Mutating a minibinder against an Asaia LprI family protein

The target is a lysozyme inhibitor LprI family protein from Asaia, or possibly one domain of it.

Target sequence: MKKIVRQFAIAVLCGISPCAHAQRMNEDEPLMAACRSQDGQMGQAGTYDCFEKVRRQEDAALNRDYQRIITLFQRSDQPRLNDRDALRQAERAWLVYRDQLCHAEYGLYDGGTAGPLEHVACLAALTRRHHEDLLAGYGWLLTKFEVP

Starting minibinder: MSEILKILSELPDFHNVDGWSDEELRDAIRKLAAVPGQSAESVEAVYRSGGRGAANIPSFGLALRLFDELERRAA

Backbone model:
């Protein structure tokens, strides 16, 4: 309740910058904000390259932790191949979901010069969110069973 | 959409593309380029331009993963 009321007040004061969190994926703002703060020095092409670096970092982080979990499921002393296969199927479906959602969302900005930036931001944000979801569901396996 | 899922079902685990051969990576890119509405030239051009035109490539996030790995190997 207090958070919602405070957000309304900020939106009224900002008028021009729509506190339209609907334009940005909520959880990617800190990393993308750093890129946006340097836009005057990098130009729009440089800002895109900065966003693309974030996307690559989020993708690598997801893939790394996914492979760690898959490796645990494939251990010969305690194989869990049905759990492995279920996770693989979920990840394949999520990849298609991410790409299709970002494609569909980008279509709303058809012809806009911000389209490429918003598309890469969408990919990065959904990838980070999925990585958080993966760890929320499976991360305890890494803490409990993985040995350095 | 169903074509992309069909392609993914025919590939090794896409989350470990770092373990694929160069031929497997290029074959996957060719398969994605064969999705209706795309071509090998259009997908690679969008990748090389830093994503200009990505809205015309619904599978672009997947293609990025494949091209990123090829570039990592070339470095």
């Amino acid at each position: 309740m207090k958070k919602i009321v405070r957000q309304f007040a900020i939106a009224v004061l900002c008028g021009i910058s729509p506190c339209a969190h609907a334009q940005r994926m909520n959880e990617d703002e800190p990393l993308m904000a750093a890129c946006r703060s340097q836009d005057g020095q990098m130009g729009q092409a440089g800002t895109y390259d900065c966003f693309e670096k974030v996307r690559r970092q989020e993708d690598a982080a997801l893939n790394r932790d996914y492979q760690r979990i898959i490796t645990l499921f494939q251990r010969s002393d305690q194989p869990r191949l049905n759990d492995r296969d279920a996770l693989r199927q979920a990840e394949r479906a999520w990849l298609v979901y991410r790409d299709q959602l970002c494609h569909a969302e980008y279509g709303l900005y058809d012809g806009g010069t911000a389209g490429p930036l918003e598309h890469v931001a969408c990919l990065a944000a959904l990838t980070r969110r999925h990585h958080e979801d993966l760890l929320a569901g499976y991360g305890w396996l890494l803490t409990k069973f993985e040995v350095p | 959409m169903s074509e992309i899922l069909k392609i993914l079902s025919e590939l090794p685990d896409f989350h470990n593309v770092d373990g694929w051969s160069d031929e497997e990576l290029r074959d996957a890119i060719r398969k994605l380029a064969a999705v209706p509405g795309q071509s090998a030239e259009s997908v690679e051009a969008v990748y090389r331009s830093g994503g200009r035109g990505a809205a015309n490539i619904p599978s672009f996030g997947l293609a990025l993963r494949l091209f990123d790995e090829l570039e990592r190997r070339a470095a």

All the structures and outcomes here are computed predictions, and none comes from an experiment.

1. A54S changes a binder loop alanine that rests against the target's H119. With A54S in place, the binder is predicted to outperform the starting design by a wide margin. Serine hydrogen bonds to H119, which probably anchors the loop better than a methyl group can. Elsewhere, the binder's L64 settles against the target's E52, while its G50 loses a backbone hydrogen bond to the target's Y48. This design becomes the baseline.

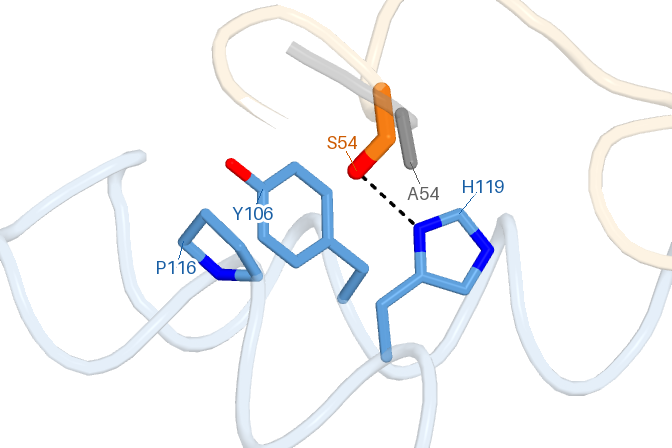
A54S beside the target's Y106, P116 and H119, with the old side chain in gray, the new one in orange and target residues in blue. These views use one predicted model apiece and draw its polar contacts as dashes; some don't hold up in repeat predictions, and the text doesn't count them.

2. F14P/R52Q changes two binder loop residues: F14 grazes the target's N63 and L95, and R52 grazes its P116. In terms of predicted binding, the pair is an improvement over the baseline. Proline sits against the target's R92 and L95 and may stiffen the loop, while glutamine only brushes Q44 and P116. The binder's H15 gains contacts with the target's E91 and L95, though D13 loses its salt bridge to the target's R88. Neither mutation can be credited alone, and both carry forward.

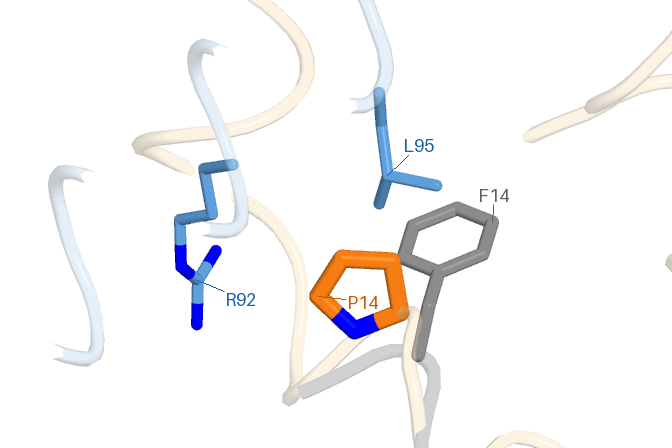
F14P beside the target's R92 and L95.

3. L64A shortens a leucine in the binder's fourth helix that lies against the target's E52 and R55. Predicted binding deteriorates sharply versus the baseline. Alanine hardly reaches R55 and loses E52 altogether. Charged side chains like these have nonpolar stems, and leucine is probably long enough to cover them where alanine is not.

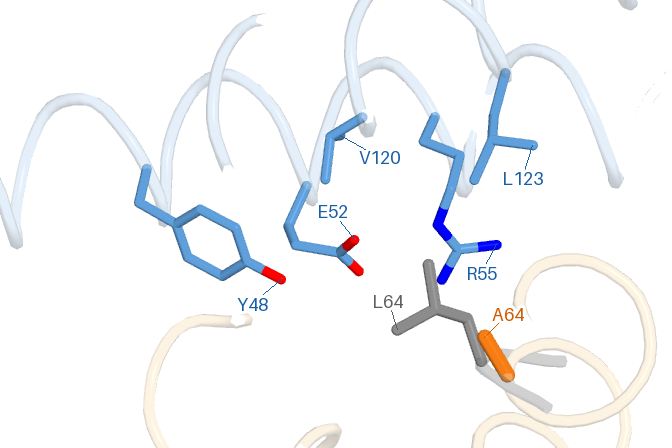
L64A among the target's Y48, E52, R55, V120 and L123.

4. L5E puts an acid in the binder's first helix, where leucine leans on the target's R92 and V96. The mutation is a predicted loss for binding. Glutamate keeps the V96 contact but loses R92, forming no salt bridge despite their opposite charges. The likely cost is a charge placed against a nonpolar valine with nothing to compensate.

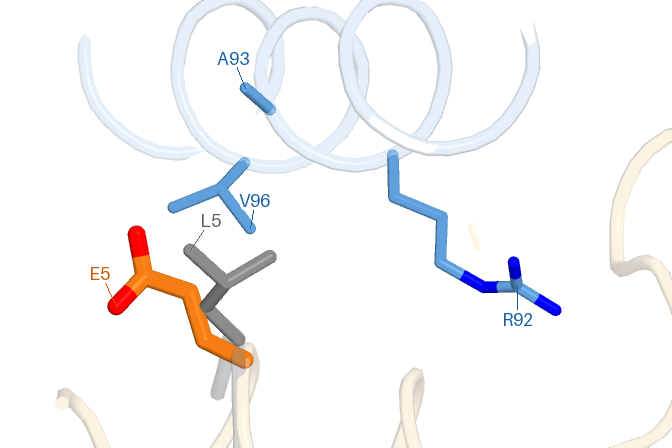
L5E beside the target's R92, A93 and V96.

5. Q52T replaces the binder loop glutamine that lightly touches the target's Q44 and P116. With Q52T in place, the modelled binder falls far short of the baseline. Threonine makes no lasting target contact. The binder also loses the S54 hydrogen bond to H119 and the packing of A55 on Y106 and L5 on R92. A side chain that branches next to the backbone may reshape this loop and pull its neighbors off the target.

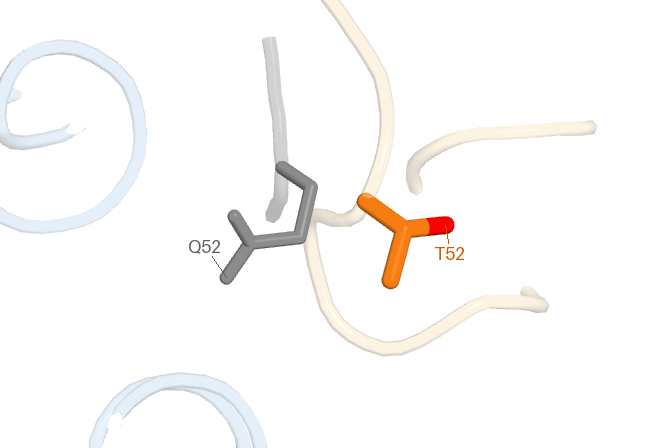
Q52T, with the old binder overlaid on the new pose and no target residue near enough to draw.

6. Y47F/A55T removes the hydroxyl from a tyrosine in the binder's third helix, which skims the target's R56. It also enlarges a loop alanine that touches the target's Y106 and hydrogen bonds to H103 through its backbone. For predicted binding, this is a large step backward from the baseline. Phenylalanine has no stable target contact, and threonine keeps Y106 but loses the H103 bond. The binder's L64 also slips off the target's E52. Either mutation could be responsible.

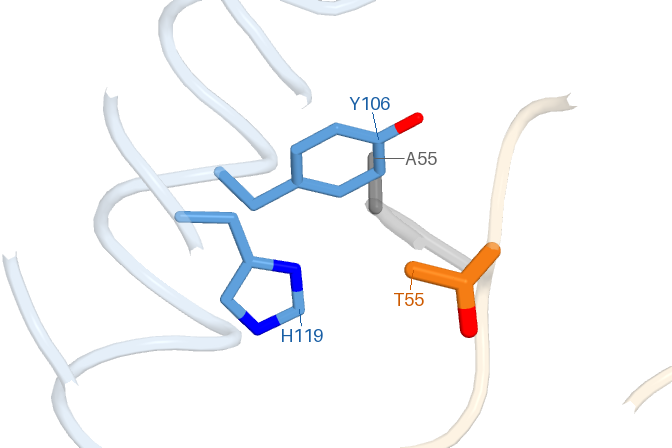
A55T beside the target's Y106 and H119, with the old binder overlaid on the new pose.

7. D13E lengthens a binder loop aspartate that makes only glancing contact with the target's Y66, Q67 and R92. Computed binding drops far below the baseline. Yet glutamate lies against Y66, hydrogen bonds to it and restores the salt bridge with R88. The binder's L5 does lose the target's R92, but the contacts do not readily explain so large a drop.

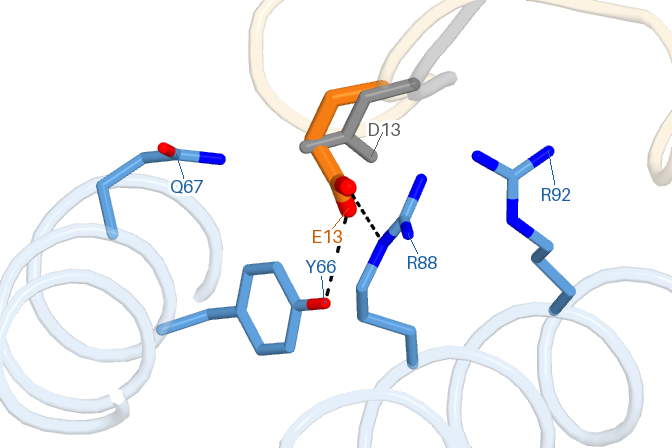
D13E among the target's Y66, Q67, R88 and R92.

8. L11Q/H15L alters two residues in the same binder loop. The backbone of L11 hydrogen bonds to the target's R92, while H15 nestles against Y66, E91 and L95 and hydrogen bonds to E91. The pair is a major predicted loss for binding. The binder adopts a different pose, with Q11 making no consistent contact and L15 touching the target's Q100. Leucine cannot supply histidine's side-chain hydrogen bond, which is a plausible cause, but L11Q may share the blame.

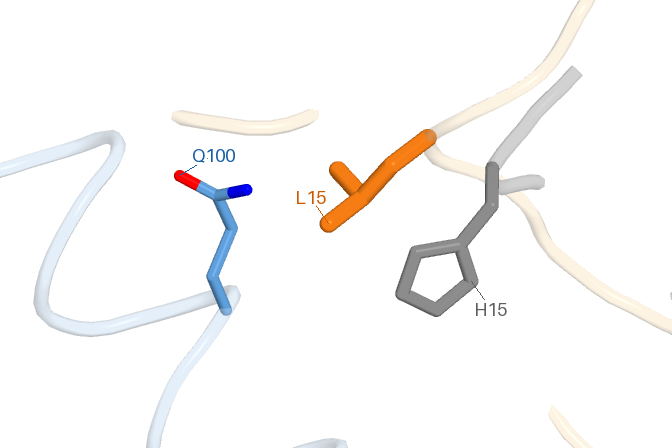
H15L beside the target's Q100, with the old binder overlaid on the new pose.

9. S54A returns the binder's position 54 to alanine, removing the hydroxyl that bonds to the target's H119. With this reversal, the binder is expected to underperform the baseline by a long way. Alanine only skims Y106 and H119, and the binder's L64 loses the target's E52. This mirrors the first design and supports the idea that one hydroxyl helps seat this side of the interface.

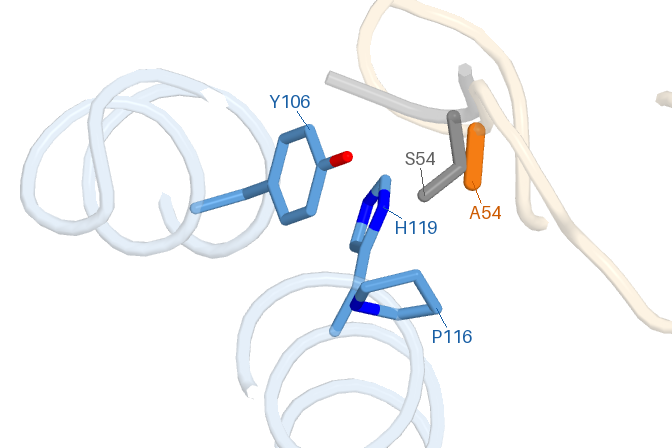
S54A beside the target's Y106, P116 and H119.

10. G61A adds a methyl group in the binder's fourth helix, at a glycine whose backbone hydrogen bonds to the target's D99. In terms of predicted binding, it is a big step down from the baseline. No reliable bound arrangement emerges, so there are no new contacts to interpret. One possibility is that the backbone approaches D99 too closely to leave room for a side chain.

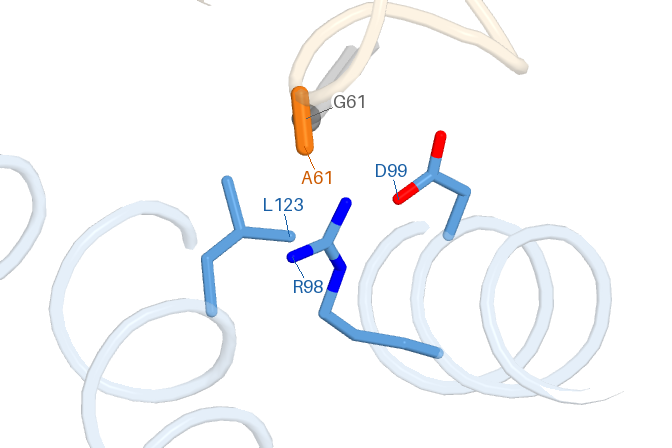
G61A beside the target's R98, D99 and L123.

11. L64Q puts a polar amide in place of the binder leucine that covers the target's E52 and R55. Modelled binding weakens greatly versus the baseline. Glutamine hydrogen bonds to both residues and still lies along R55. However, the binder's S54 and A55 lose their hold on the target's H119, H103 and Y106, although its N56 picks up a bond to H103. Satisfying the amide may shift the binder at the expense of more useful contacts.

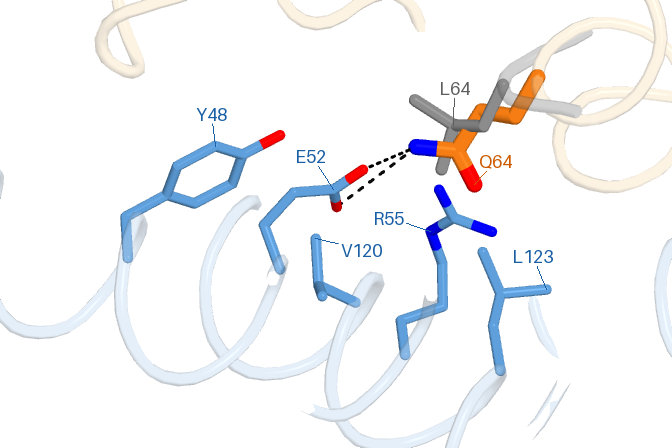
L64Q among the target's Y48, E52, R55, V120 and L123.

12. I57V/L64F trims a binder loop isoleucine that brushes the target's H103 and H119, and puts an aromatic ring where leucine meets the target's E52 and R55. The combination is a heavy loss for predicted binding. Valine keeps just a faint touch on H103, and phenylalanine only grazes Y48, E52 and R55. Both positions lose contact, so this design cannot separate their effects.

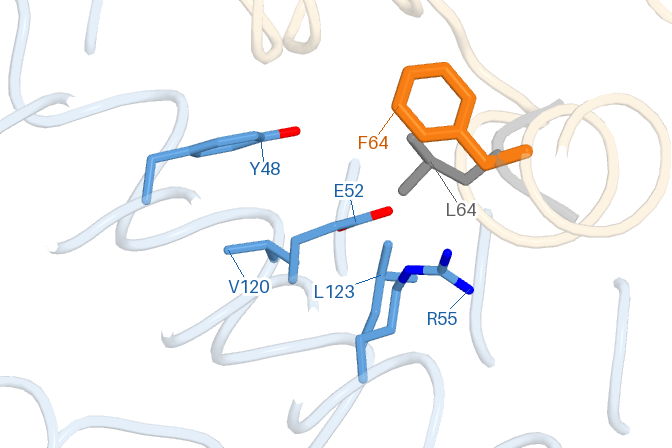
L64F, from the I57V/L64F design, among the target's Y48, E52, R55, V120 and L123.

13. L64I keeps the size and nonpolar character of the binder's leucine against the target's E52 and R55, but moves its branch point. With L64I in place, the binder is predicted to trail the baseline badly. Isoleucine touches the same two residues, though the binder's D68 stops packing against the target's R56. That small change hardly explains the result. Leucine's exact shape, or its greater preference for helices, may matter.

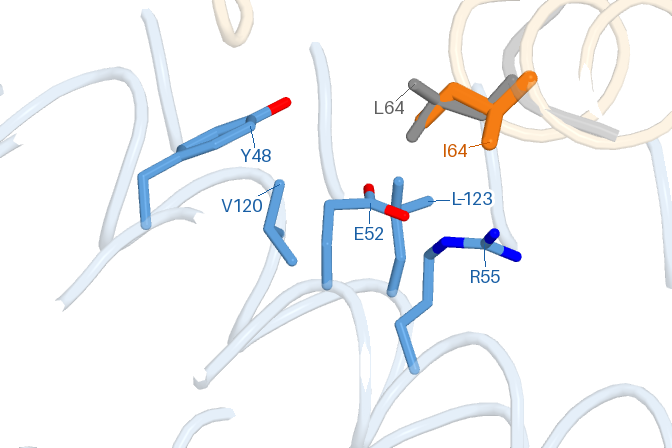
L64I among the target's Y48, E52, R55, V120 and L123.

14. G50A adds a methyl group to a binder loop glycine that sits at the fringe of the target's Y48 and P116. For computed binding, this is a large setback from the baseline. Alanine only brushes Y48. The binder's D13 regains its salt bridge to R88, but its L62 and L64 lose the target's L95 and E52, respectively. The methyl may nudge the binder while being too short to earn a useful contact in return.

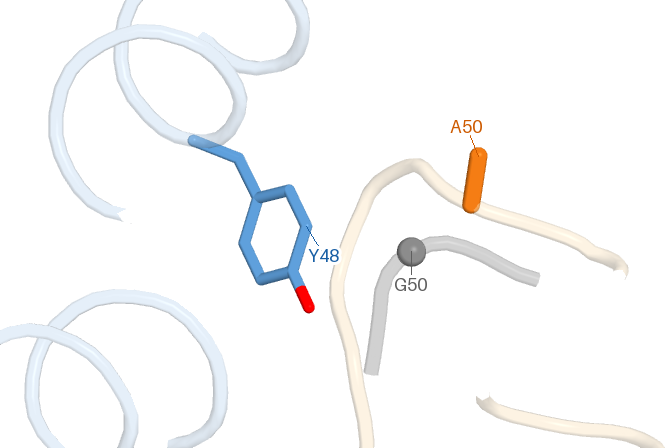
G50A beside the target's Y48.

15. L5D/S54P replaces the binder leucine lying on the target's R92 and V96, along with the serine bonded to its H119. Predicted binding deteriorates steeply versus the baseline. Aspartate scarcely reaches V96, and proline, which has no hydroxyl, holds no target contact. The binder's I4 also leaves V96, and its A55 leaves H103 and Y106. Earlier designs suggest that both mutations could hurt, though their shares are unknown.

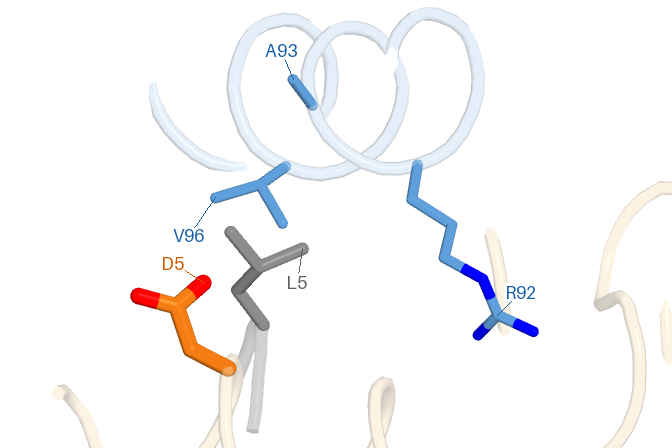
L5D beside the target's R92, A93 and V96.

16. S2N/P14L changes a serine near the binder's N-terminus that skims the target's V96, and the loop proline seated on R92 and L95. The pair is expected to be a large loss for binding. Asparagine makes no persistent contact, and leucine keeps only L95. The binder's L5 loses R92 as well. Proline may help hold this region around the target's arginine, but an effect of S2N cannot be excluded.

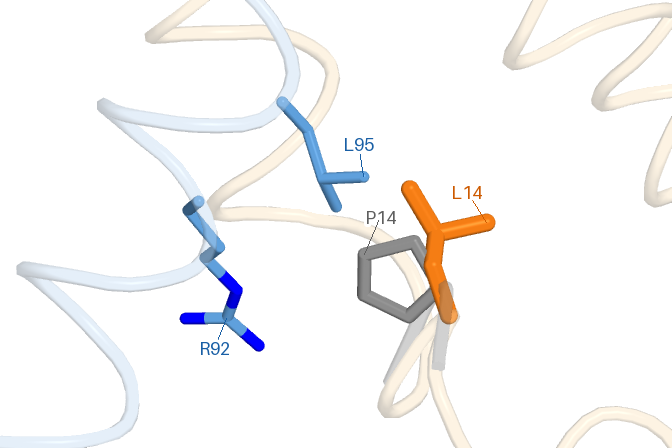
P14L beside the target's R92 and L95.

17. L64F now appears alone, again replacing the binder leucine on the target's E52 and R55. With just this mutation, the modelled binder greatly underperforms the baseline. The ring makes only marginal contact with either residue, so it does not need I57V to cause a drop. A broad, flat side chain apparently fits this spot less well than leucine.

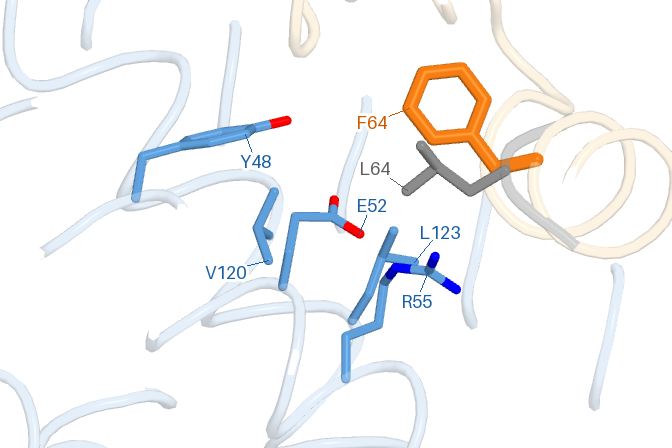
L64F alone among the target's Y48, E52, R55, V120 and L123.

18. G50R places a long, positively charged side chain at the binder glycine that lightly touches the target's Y48 and P116. In terms of predicted binding, it improves on the baseline. Arginine stretches along the target helix bearing A45, Y48 and D49, touching all three and forming a salt bridge with D49. Glycine is therefore not essential here. Unlike alanine, arginine probably repays its bulk by reaching new surface and an opposite charge. G50R joins the baseline.

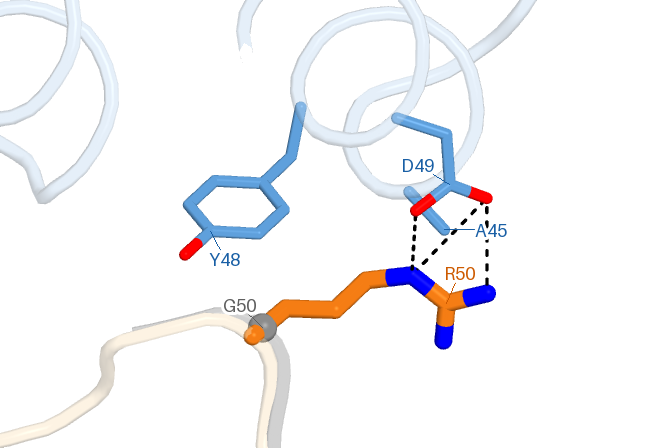
G50R beside the target's A45, Y48 and D49.

19. L5F/R50Y puts aromatic rings in place of the binder leucine on the target's R92 and V96 and the arginine on its A45, Y48 and D49. Computed binding falls well below the baseline. Phenylalanine keeps both of leucine's partners and adds A93. Tyrosine touches Y48 and D49 but gives up A45 and the salt bridge. The binder's A55 also loses its bond to H103, and its L62 leaves L95. The missing charge pair is a reasonable suspect, though the two mutations are not separated.

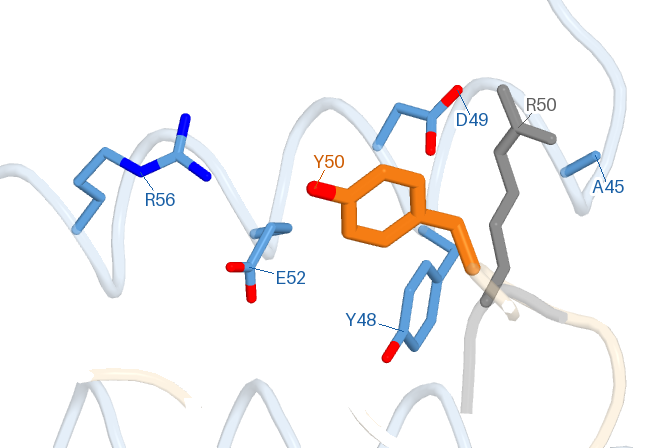
R50Y among the target's A45, Y48, D49, E52 and R56.

The best overall is design 18, which carries F14P/G50R/R52Q/A54S. It is predicted to bind far better than the starting design, and its interface is modelled with confidence.

Final minibinder: MSEILKILSELPDPHNVDGWSDEELRDAIRKLAAVPGQSAESVEAVYRSRGQGSANIPSFGLALRLFDELERRAA

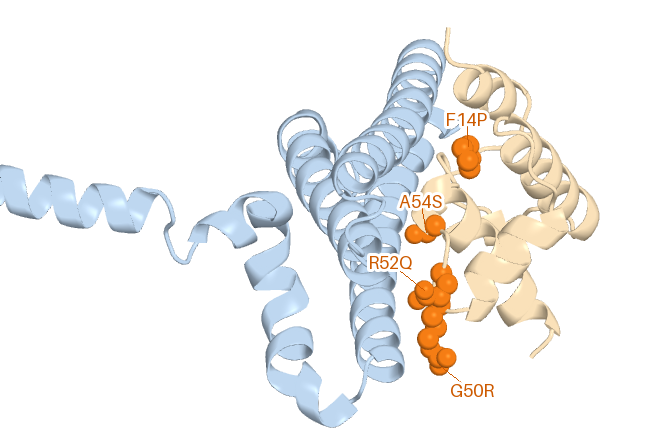
The final complex, with the target in pale blue, the binder in pale orange and the side chains that differ from the start as orange spheres.

So what does this target want from a binder? Around the target's R92, L95 and V96, the predictions favor nonpolar packing from the binder's I4, L5 and P14, with no acid at position 5. Backbone hydrogen bonds from the binder's L8, L11 and P12 also hold R92. Next door, the binder's H15 offers a polar ring that bonds to the target's N63 and E91, and aspartate is preferred to glutamate at position 13.

In the binder's later loop, the predictions favor arginine at 50 to reach the target's D49, glutamine over threonine at 52, and serine at 54 to bond to the target's H119. The binder's A55 and P58 complete the contacts with the target's H103 and Y106.

In the binder's fourth helix, they favor glycine at 61, close to the target's D99, and leucine at 64, which beats smaller, polar, aromatic and differently branched replacements. The binder's R65 pairs with the target's D59, and its D68 with the target's R55 and R56, though neither was mutated. Above all, the predictions argue against adding hydrogen bonds or salt bridges that come at the cost of packing and anchors already in place.